Reading a minibinder interface on an NYN domain-containing protein, one change at a time

The part of the target covered here has a greasy centre and a charged rim. A helix supplies L61, L62, A65 and F66, with S58 near one end and E63 among the hydrophobic residues. Beside it, the strand residues R72 to L76 offer backbone for pairing as well as side chains. P69, G70 and A71 lie in one loop, P77 and G78 in another, and S29, R84 and Q88 add polar or charged spots on other helices.

The target is the NYN domain-containing protein from Microbacteriaceae, and the binder is an 86-residue minibinder. The structures and the binding outcomes below are all computed estimates, and none has been tested in an experiment.

Target sequence: MNIRHINTANRELHLIDIENELGTGQVKSADISRFCTFYLEANNVPADAHIVVASSSSQNLLESAFGWPGARTVWLPGQDGADRALLQIAYEENVEKRYDKVVIASGDHIFAEAAEALQNLGVKVKVFARAVFVSVLLQSACNDIELYSAEDFSLAA

Starting binder sequence: MAKKEFLSENGTATVKIISIKEIEEEFEADEVLSKEELIDFILDAVERIIKLGEDRVPNMEPIFRDDDGKVYIVTLEVIFKKKEEQ

Predicted complex (target, then binder):
Amino acid sequence: MNIRHINTANRELHLIDIENELGTGQVKSADISRFCTFYLEANNVPADAHIVVASSSSQNLLESAFGWPGARTVWLPGQDGADRALLQIAYEENVEKRYDKVVIASGDHIFAEAAEALQNLGVKVKVFARAVFVSVLLQSACNDIELYSAEDFSLAA
Amino acid sequence: MAKKEFLSENGTATVKIISIKEIEEEFEADEVLSKEELIDFILDAVERIIKLGEDRVPNMEPIFRDDDGKVYIVTLEVIFKKKEEQ
Repeated sequence: MNIRHINTANRELHLIDIENELGTGQVKSADISRFCTFYLEANNVPADAHIVVASSSSQNLLESAFGWPGARTVWLPGQDGADRALLQIAYEENVEKRYDKVVIASGDHIFAEAAEALQNLGVKVKVFARAVFVSVLLQSACNDIELYSAEDFSLAA
Repeated sequence: MAKKEFLSENGTATVKIISIKEIEEEFEADEVLSKEELIDFILDAVERIIKLGEDRVPNMEPIFRDDDGKVYIVTLEVIFKKKEEQ
């Protein structure tokens, strides 16, 4: 009988640019909830994973907090606010010392440098992005890329 | 940790301020919340959690500018405890 892995070494951080993943600057909790369900299954997210959902407005912050139960919700205003909020976490919160795996849920090229830096520090990095939006630069920077389509994520009710 | 309770017919919502951290980043005047807008944000979260009956919304990090112009990140949690029936 295998002993249940009470002391798991795999701690995962999920950095989610919800506006990029949903393809809109005005997100709704219902759509976020559907994406959350899709995301958690597609990435086999363990219950103890740390999940950060970032946005670029206080309205989207509120929608995210109610749409993604248990997530840390963050924001920065201005150009690329969601991206900058996630990058700040990646660079400033000792991620390489705290996590064995990081998932970047965005196709934006701005994450390429952070992905490469984390991998160079021994962190497993996965990119989970919509195929039509993923940058070539981000793909070249990360060894583990999963792309999905609008049909994979269907929000049609 | 500062907290405030809001009573409703179905239970009690509690807002907890987990932390407040001053930040040096400069923003345009209307890019972050005013103090009044932060209060409105919190009240909107309270009304929503009561309406939905959710137990908890942890770890929201709004940013606001206080009356003396300093900018803060506030970490908030909102908890809803239903009356005696769980």

In the starting model, the binder's helix 1 lies against the target's greasy helix through F41, A45, R48, I49 and L52. R48 also forms a salt bridge with target E63 and a hydrogen bond with S29. Binder strand 3 and the loop after it (N59, M60, E61, P62) run along target strand residues 72 to 75, with backbone hydrogen bonds to T73. A binder loop holding F27, E31 and V32 sits against target P77, while E25 pairs with R84. Each trial below is compared with the parent, meaning the best design up to that point.

1. Trial 1 made two changes together, S8→A in strand 1 and I73→V in strand 5. The pair outperformed the starting design in silico, so both were carried forward in the new parent. Neither position had a steady contact with the target before or after, so the interface doesn't explain the gain. Because the changes came together, the credit can't be divided between them.

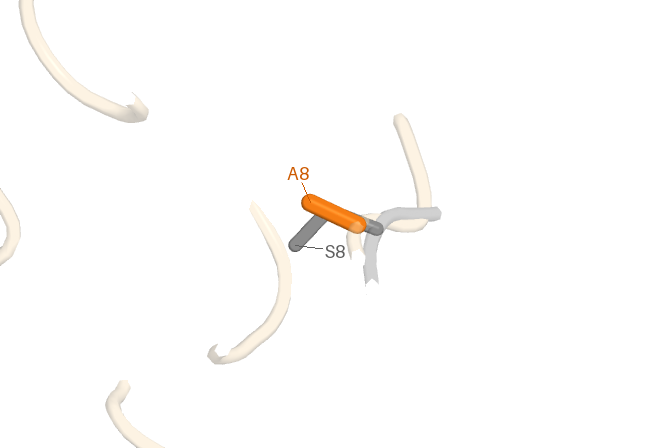
Close-up of S8→A, with the old side chain in gray and the new one in orange; no target residue, which would be blue, is close enough to be drawn. Each close-up shows one of several predicted models, with close polar atoms joined by dashes; the description keeps to bonds found in a majority of the models.

2. Trial 2 changed P62→D, in the loop after strand 3. The modelled interaction got much weaker, and the parent stayed. In the parent, P62 rested against target L61, a greasy residue. With aspartate, the model no longer gave a binding arrangement that could be trusted. A likely reason is that a negative charge is a poor partner for leucine.

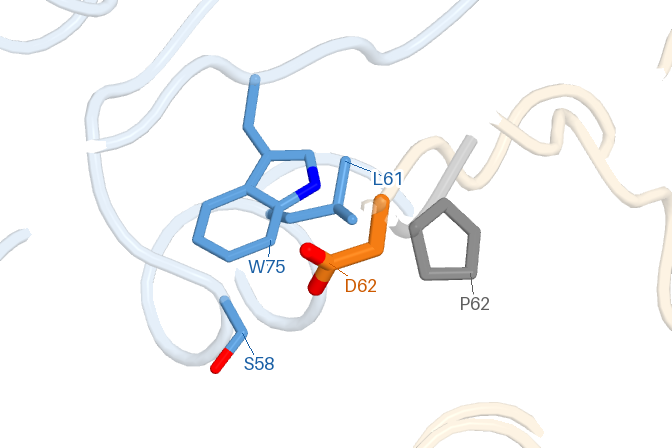
Close-up of P62→D, laid onto the parent's pose, with target residues S58, L61 and W75.

3. Trial 3 changed R48→I, in helix 1. It was predicted to weaken binding by a wide margin, so R48 was kept. The arginine had been doing three things: pairing with target E63, hydrogen bonding to S29 and lying against F66. Isoleucine could in principle still touch F66, but it has no charge to offer E63, which probably matters here. No reliable placement came out of the model.

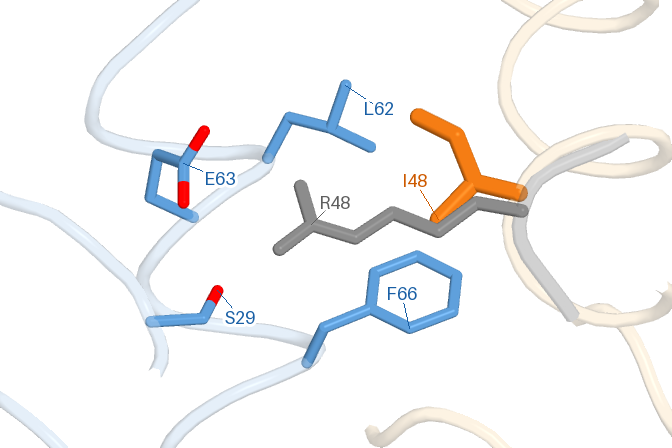
Close-up of R48→I, laid onto the parent's pose, with target residues S29, L62, E63 and F66.

4. Trial 4 changed N59→Y, in strand 3. This one underperformed badly in silico and was dropped. N59 had joined the target's strand through backbone hydrogen bonds with T73. In the variant the binder sat differently on the target, and residue 59 had no steady contact left. Those bonds don't depend directly on the side chain, so the likelier problem is that the much larger tyrosine didn't suit the parent's arrangement.

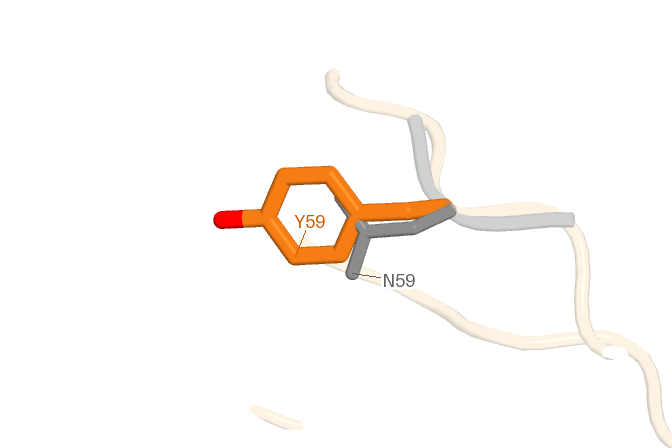
Close-up of N59→Y, with the old binder laid onto the new pose; no target residue is close enough to be drawn.

5. Trial 5 changed R48→L, returning to the helix 1 arginine. The modelled interaction again became far weaker, and the parent was unchanged. Leucine is greasy and of fair size, yet like isoleucine it can't replace the salt bridge with target E63 or the hydrogen bond to S29. Once more the model failed to settle on a dependable pose.

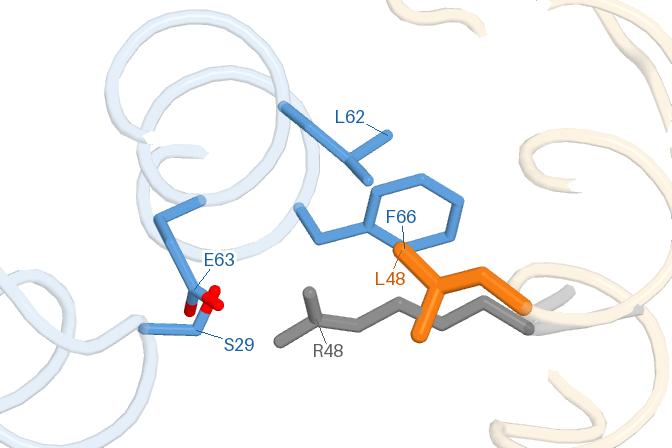
Close-up of R48→L, laid onto the parent's pose, with target residues S29, L62, E63 and F66.

6. Trial 6 changed E31→M, in the loop facing target P77. The variant was predicted to bind less well than the parent, which was retained. Methionine still lay against P77, and D44 of the binder picked up a contact with target L62. On contacts alone nothing was lost, so they don't account for the drop. The change did remove a negative charge, though no charged partner for E31 was seen in the parent.

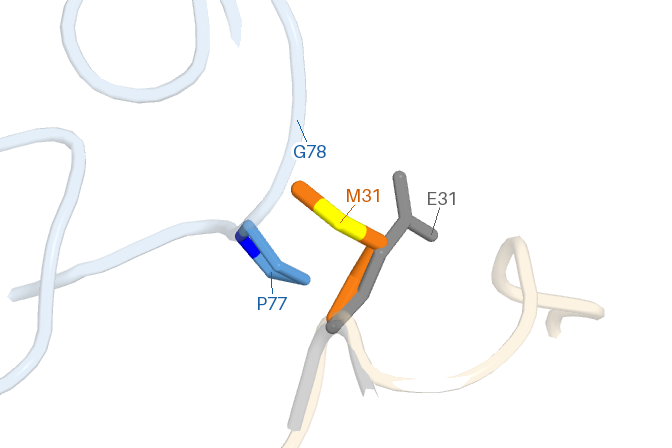
Close-up of E31→M, with target residues P77 and G78.

7. Trial 7 changed E31→R at the same loop position. In silico it did far worse than the parent, and E31 remained. Here the negative charge was not just removed but reversed, and the model gave no arrangement worth trusting. The charge swap may be to blame, but without a dependable pose the contacts can't show how.

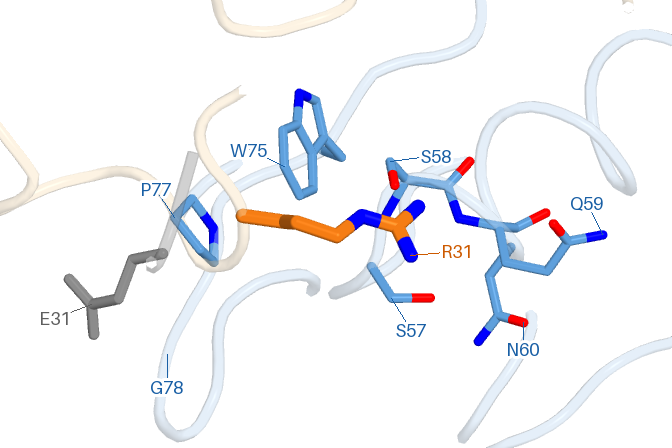
Close-up of E31→R, laid onto the parent's pose, with nearby target residues including S58, W75, P77 and G78.

8. Trial 8 changed R48→G, the smallest possible replacement at this helix 1 site. Predicted binding fell steeply, and the change was not kept. Glycine has no side chain, so the salt bridge with target E63, the hydrogen bond to S29 and the packing on F66 all had to go. The binder shifted to a different pose, in which residue 48 had no steady contact.

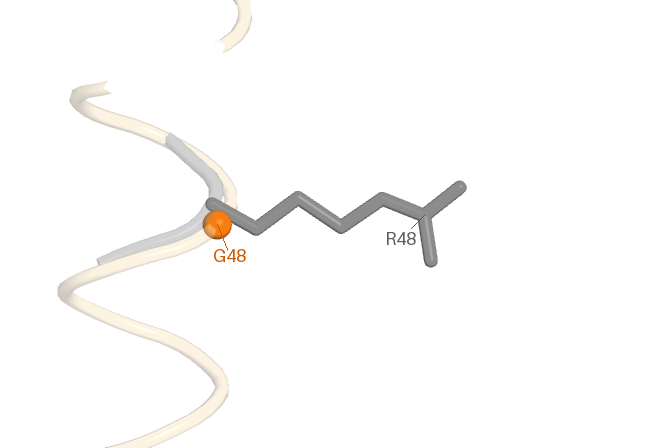
Close-up of R48→G, with the old binder laid onto the new pose; no target residue is close enough to be drawn.

9. Trial 9 changed V32→L, in the loop by target P77. The modelled interaction was essentially unchanged, so the parent kept its valine. Both side chains lay against P77. Valine and leucine are both greasy and differ little in size, which probably explains why the swap made so little difference.

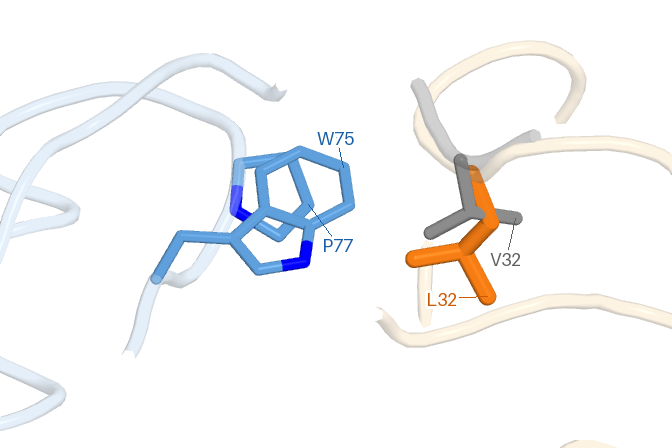
Close-up of V32→L, with target residues W75 and P77.

10. Trial 10 changed L7→K, in strand 1. It was predicted to strengthen binding by a large margin, and K7 joined S8→A and I73→V in the new parent. The change put a positive charge where there had been a greasy side chain, but neither version had a steady contact with the target. The gain is therefore not explained by the interface.

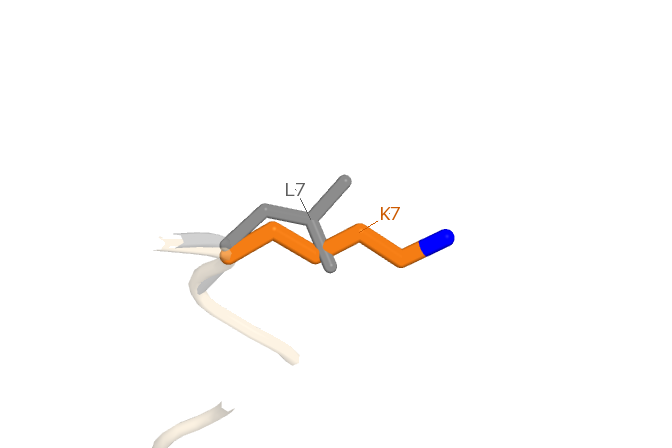
Close-up of L7→K; no target residue is close enough to be drawn.

11. Trial 11 combined F27→L, in the loop, with R48→L, in helix 1. The double variant was far weaker by prediction, and neither change was adopted. F27 had been resting on target L76 and P77, and R48 had its usual contacts with S29, E63 and F66. No trustworthy pose emerged. R48→L had already failed alone on an earlier parent, so it may be enough to explain this result, while the effect of F27→L stays unknown.

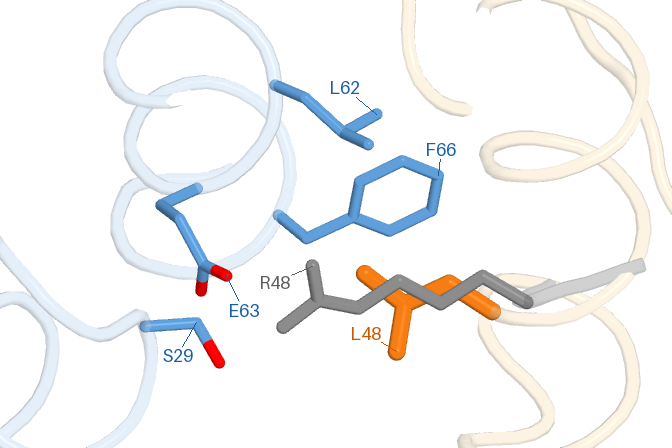
Close-up of R48→L from the double variant, with target residues S29, L62, E63 and F66.

12. Trial 12 changed A45→W, in helix 1. It greatly underperformed the parent in silico and was set aside. Tryptophan touched target L62 as well as F66, where alanine had touched only F66. Elsewhere, however, E25 lost its salt bridge with R84 and its hydrogen bond to Q88, and F27 lost L76. The large ring probably needed more room than this close-packed spot allows.

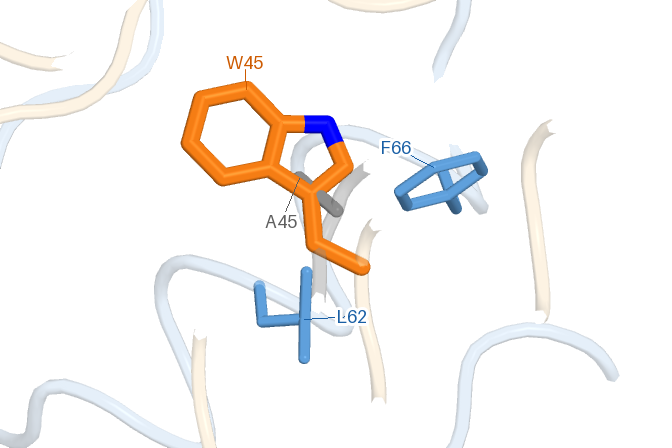
Close-up of A45→W, with target residues L62 and F66.

13. Trial 13 changed I49→F, one helical turn further along helix 1. The modelled interaction weakened sharply, and I49 was kept. Phenylalanine reached target A65 in addition to F66, but A45 came away from F66, E25 lost Q88 and F27 lost L76. As an inference, the bulkier ring gained local contact at the expense of its neighbours.

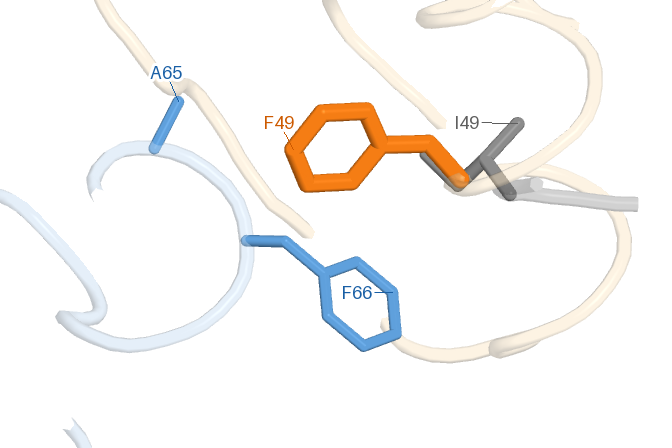
Close-up of I49→F, with target residues A65 and F66.

14. Trial 14 changed M60→L, in strand 3. Despite being a modest swap, it was predicted to weaken binding heavily, and the parent stood. M60 had packed against target L61 and A65, whereas L60 touched L62 instead. The salt bridge between binder E61 and target R72 also disappeared, along with E25's bond to Q88 and F27's contact with L76. Leucine's shorter, branched side chain may not fill the same space as methionine.

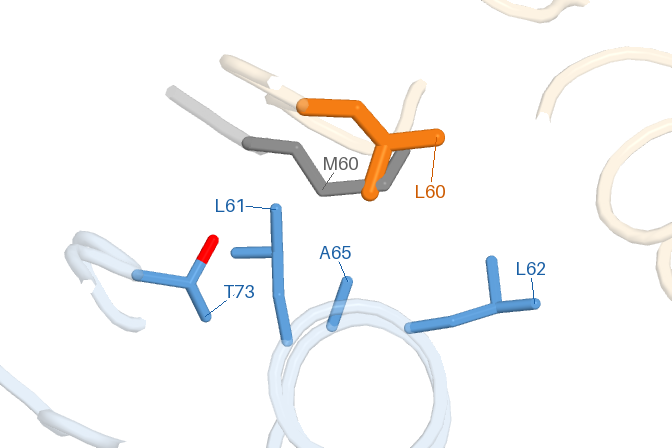
Close-up of M60→L, with target residues L61, L62, A65 and T73.

15. Trial 15 paired A45→Y, in helix 1, with R56→I, in strand 3. Together they did far worse than the parent in silico, and neither went forward. A45 had packed on target F66, and the side chain of R56 had made a hydrogen bond to the backbone of that same residue. Isoleucine can't make such a bond, and tyrosine is much larger than alanine, so either change could have done the harm. The model offered no firm pose to help separate them.

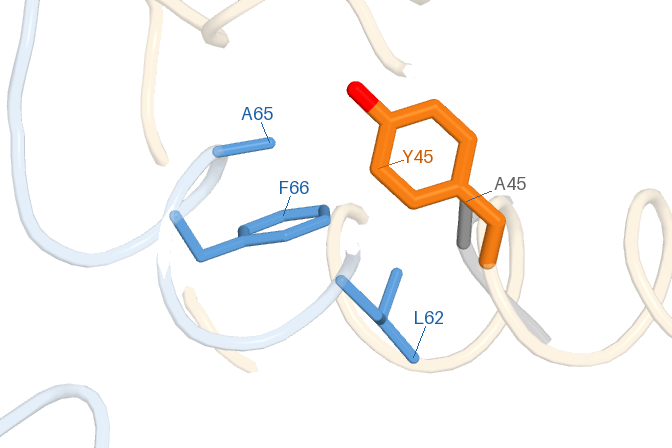
Close-up of A45→Y, laid onto the parent's pose, with target residues L62, A65 and F66.

16. Trial 16 changed L33→W, in the loop leading into helix 1. Binding was predicted to be much weaker, and the leucine stayed. Tryptophan kept the contact with target S58 and added W75. Against that, V32 lost P77, F27 lost L76 and M60 lost L61. The size of the new side chain probably disturbed the residues around it.

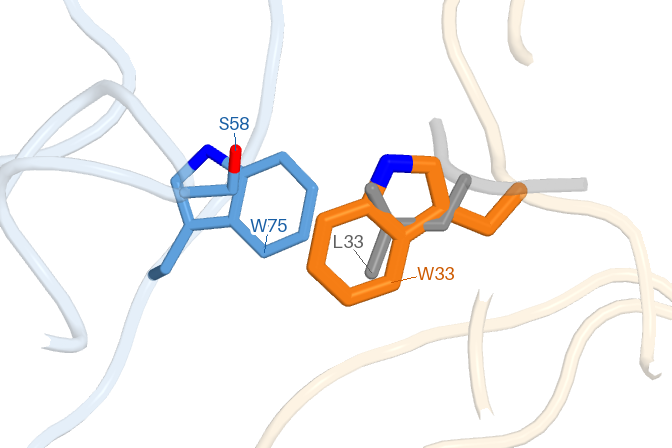
Close-up of L33→W, with target residues S58 and W75.

17. Trial 17 changed P58→L, in strand 3. The variant was predicted to bind better than its parent, and L58 was carried forward. Leucine packed on target A65 and F66 just as proline had. Around it, R56 gained P69 and I63 gained L76, while E25 lost Q88 and A45 lost F66. With contacts both won and lost, the tally gives no clear reason for the improvement.

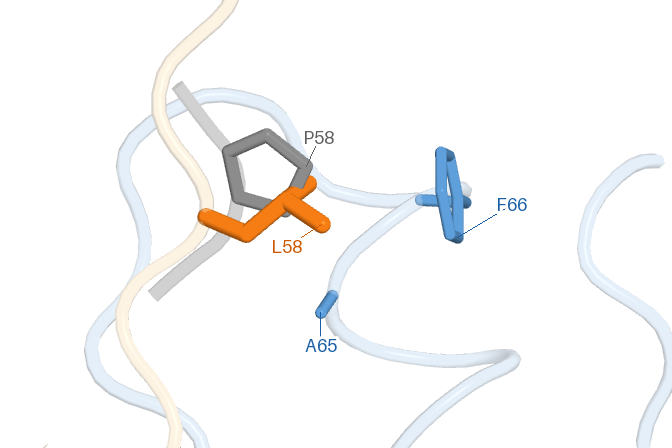
Close-up of P58→L, with target residues A65 and F66.

18. Trial 18 changed L58→F at the position just altered. The modelled interaction became far weaker, and L58 was retained. Phenylalanine still packed on target A65 and F66, but the hydrogen bond from the R56 side chain to the backbone of F66 was gone. The larger aromatic ring may have crowded that neighbour.

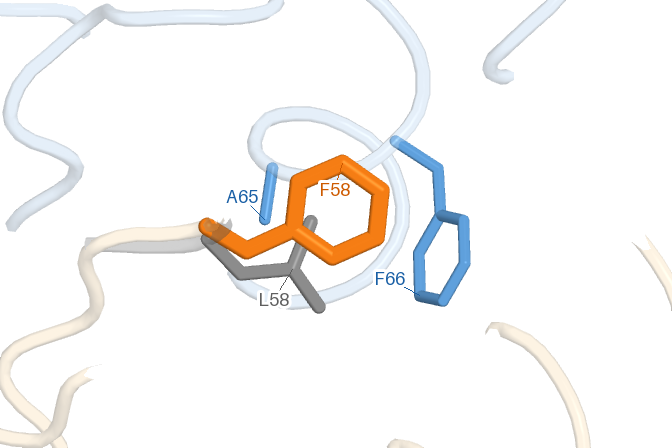
Close-up of L58→F, with target residues A65 and F66.

The best design overall is therefore the one from trial 17, which carries L7→K, S8→A, P58→L and I73→V. It is predicted to bind far better than the starting design, with a confidently modelled interface.

Final binder sequence: MAKKEFKAENGTATVKIISIKEIEEEFEADEVLSKEELIDFILDAVERIIKLGEDRVLNMEPIFRDDDGKVYVVTLEVIFKKKEEQ

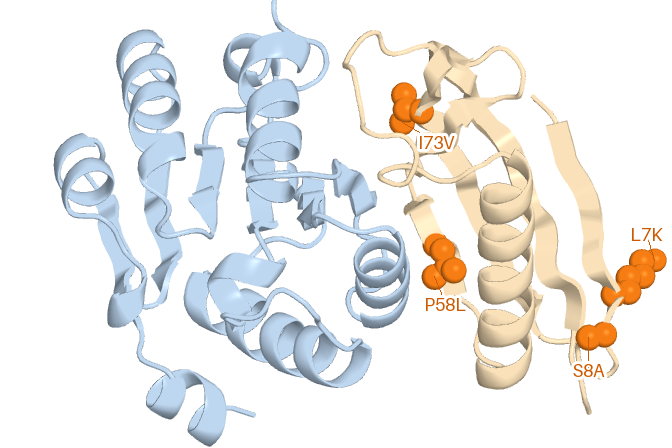
The whole final complex, with the target in pale blue, the binder in pale orange and the side chains that differ from the start shown as orange spheres.

What this target wants from a binder

The predictions favor a positively charged, hydrogen-bonding side chain at 48, facing target E63 and S29. Isoleucine, leucine and glycine all failed there, so greasy contact with F66 is not a substitute.

Against the target's greasy helix, they favor side chains of the right size over the largest ones. I49 and M60 each did better than the one alternative tried, and leucine at 58 beat both proline and phenylalanine. Tryptophan at 45 did badly, and so did tyrosine there, though that came with R56→I. New aromatic rings often touched more of the target locally while contacts elsewhere were lost. At 62, next to L61, proline is favored over a charged aspartate.

Along the target's strand, the backbone pairing between N59 and T73 looks worth protecting, and tyrosine at 59 is best avoided. E61, beside R72, was never changed itself, but its salt bridge was lost in the poor M60→L variant.

Around P77, either valine or leucine serves at 32. Glutamate is favored at 31, where methionine was worse and arginine far worse, for reasons the contacts don't reveal. Leucine is favored over tryptophan at 33. F27 was only changed alongside R48, so its own importance remains open.

Finally, some predicted gains came from positions that don't touch the target: L7→K alone, and S8→A with I73→V as a pair. Residues outside the interface are worth testing too, even when the model can't say why they help.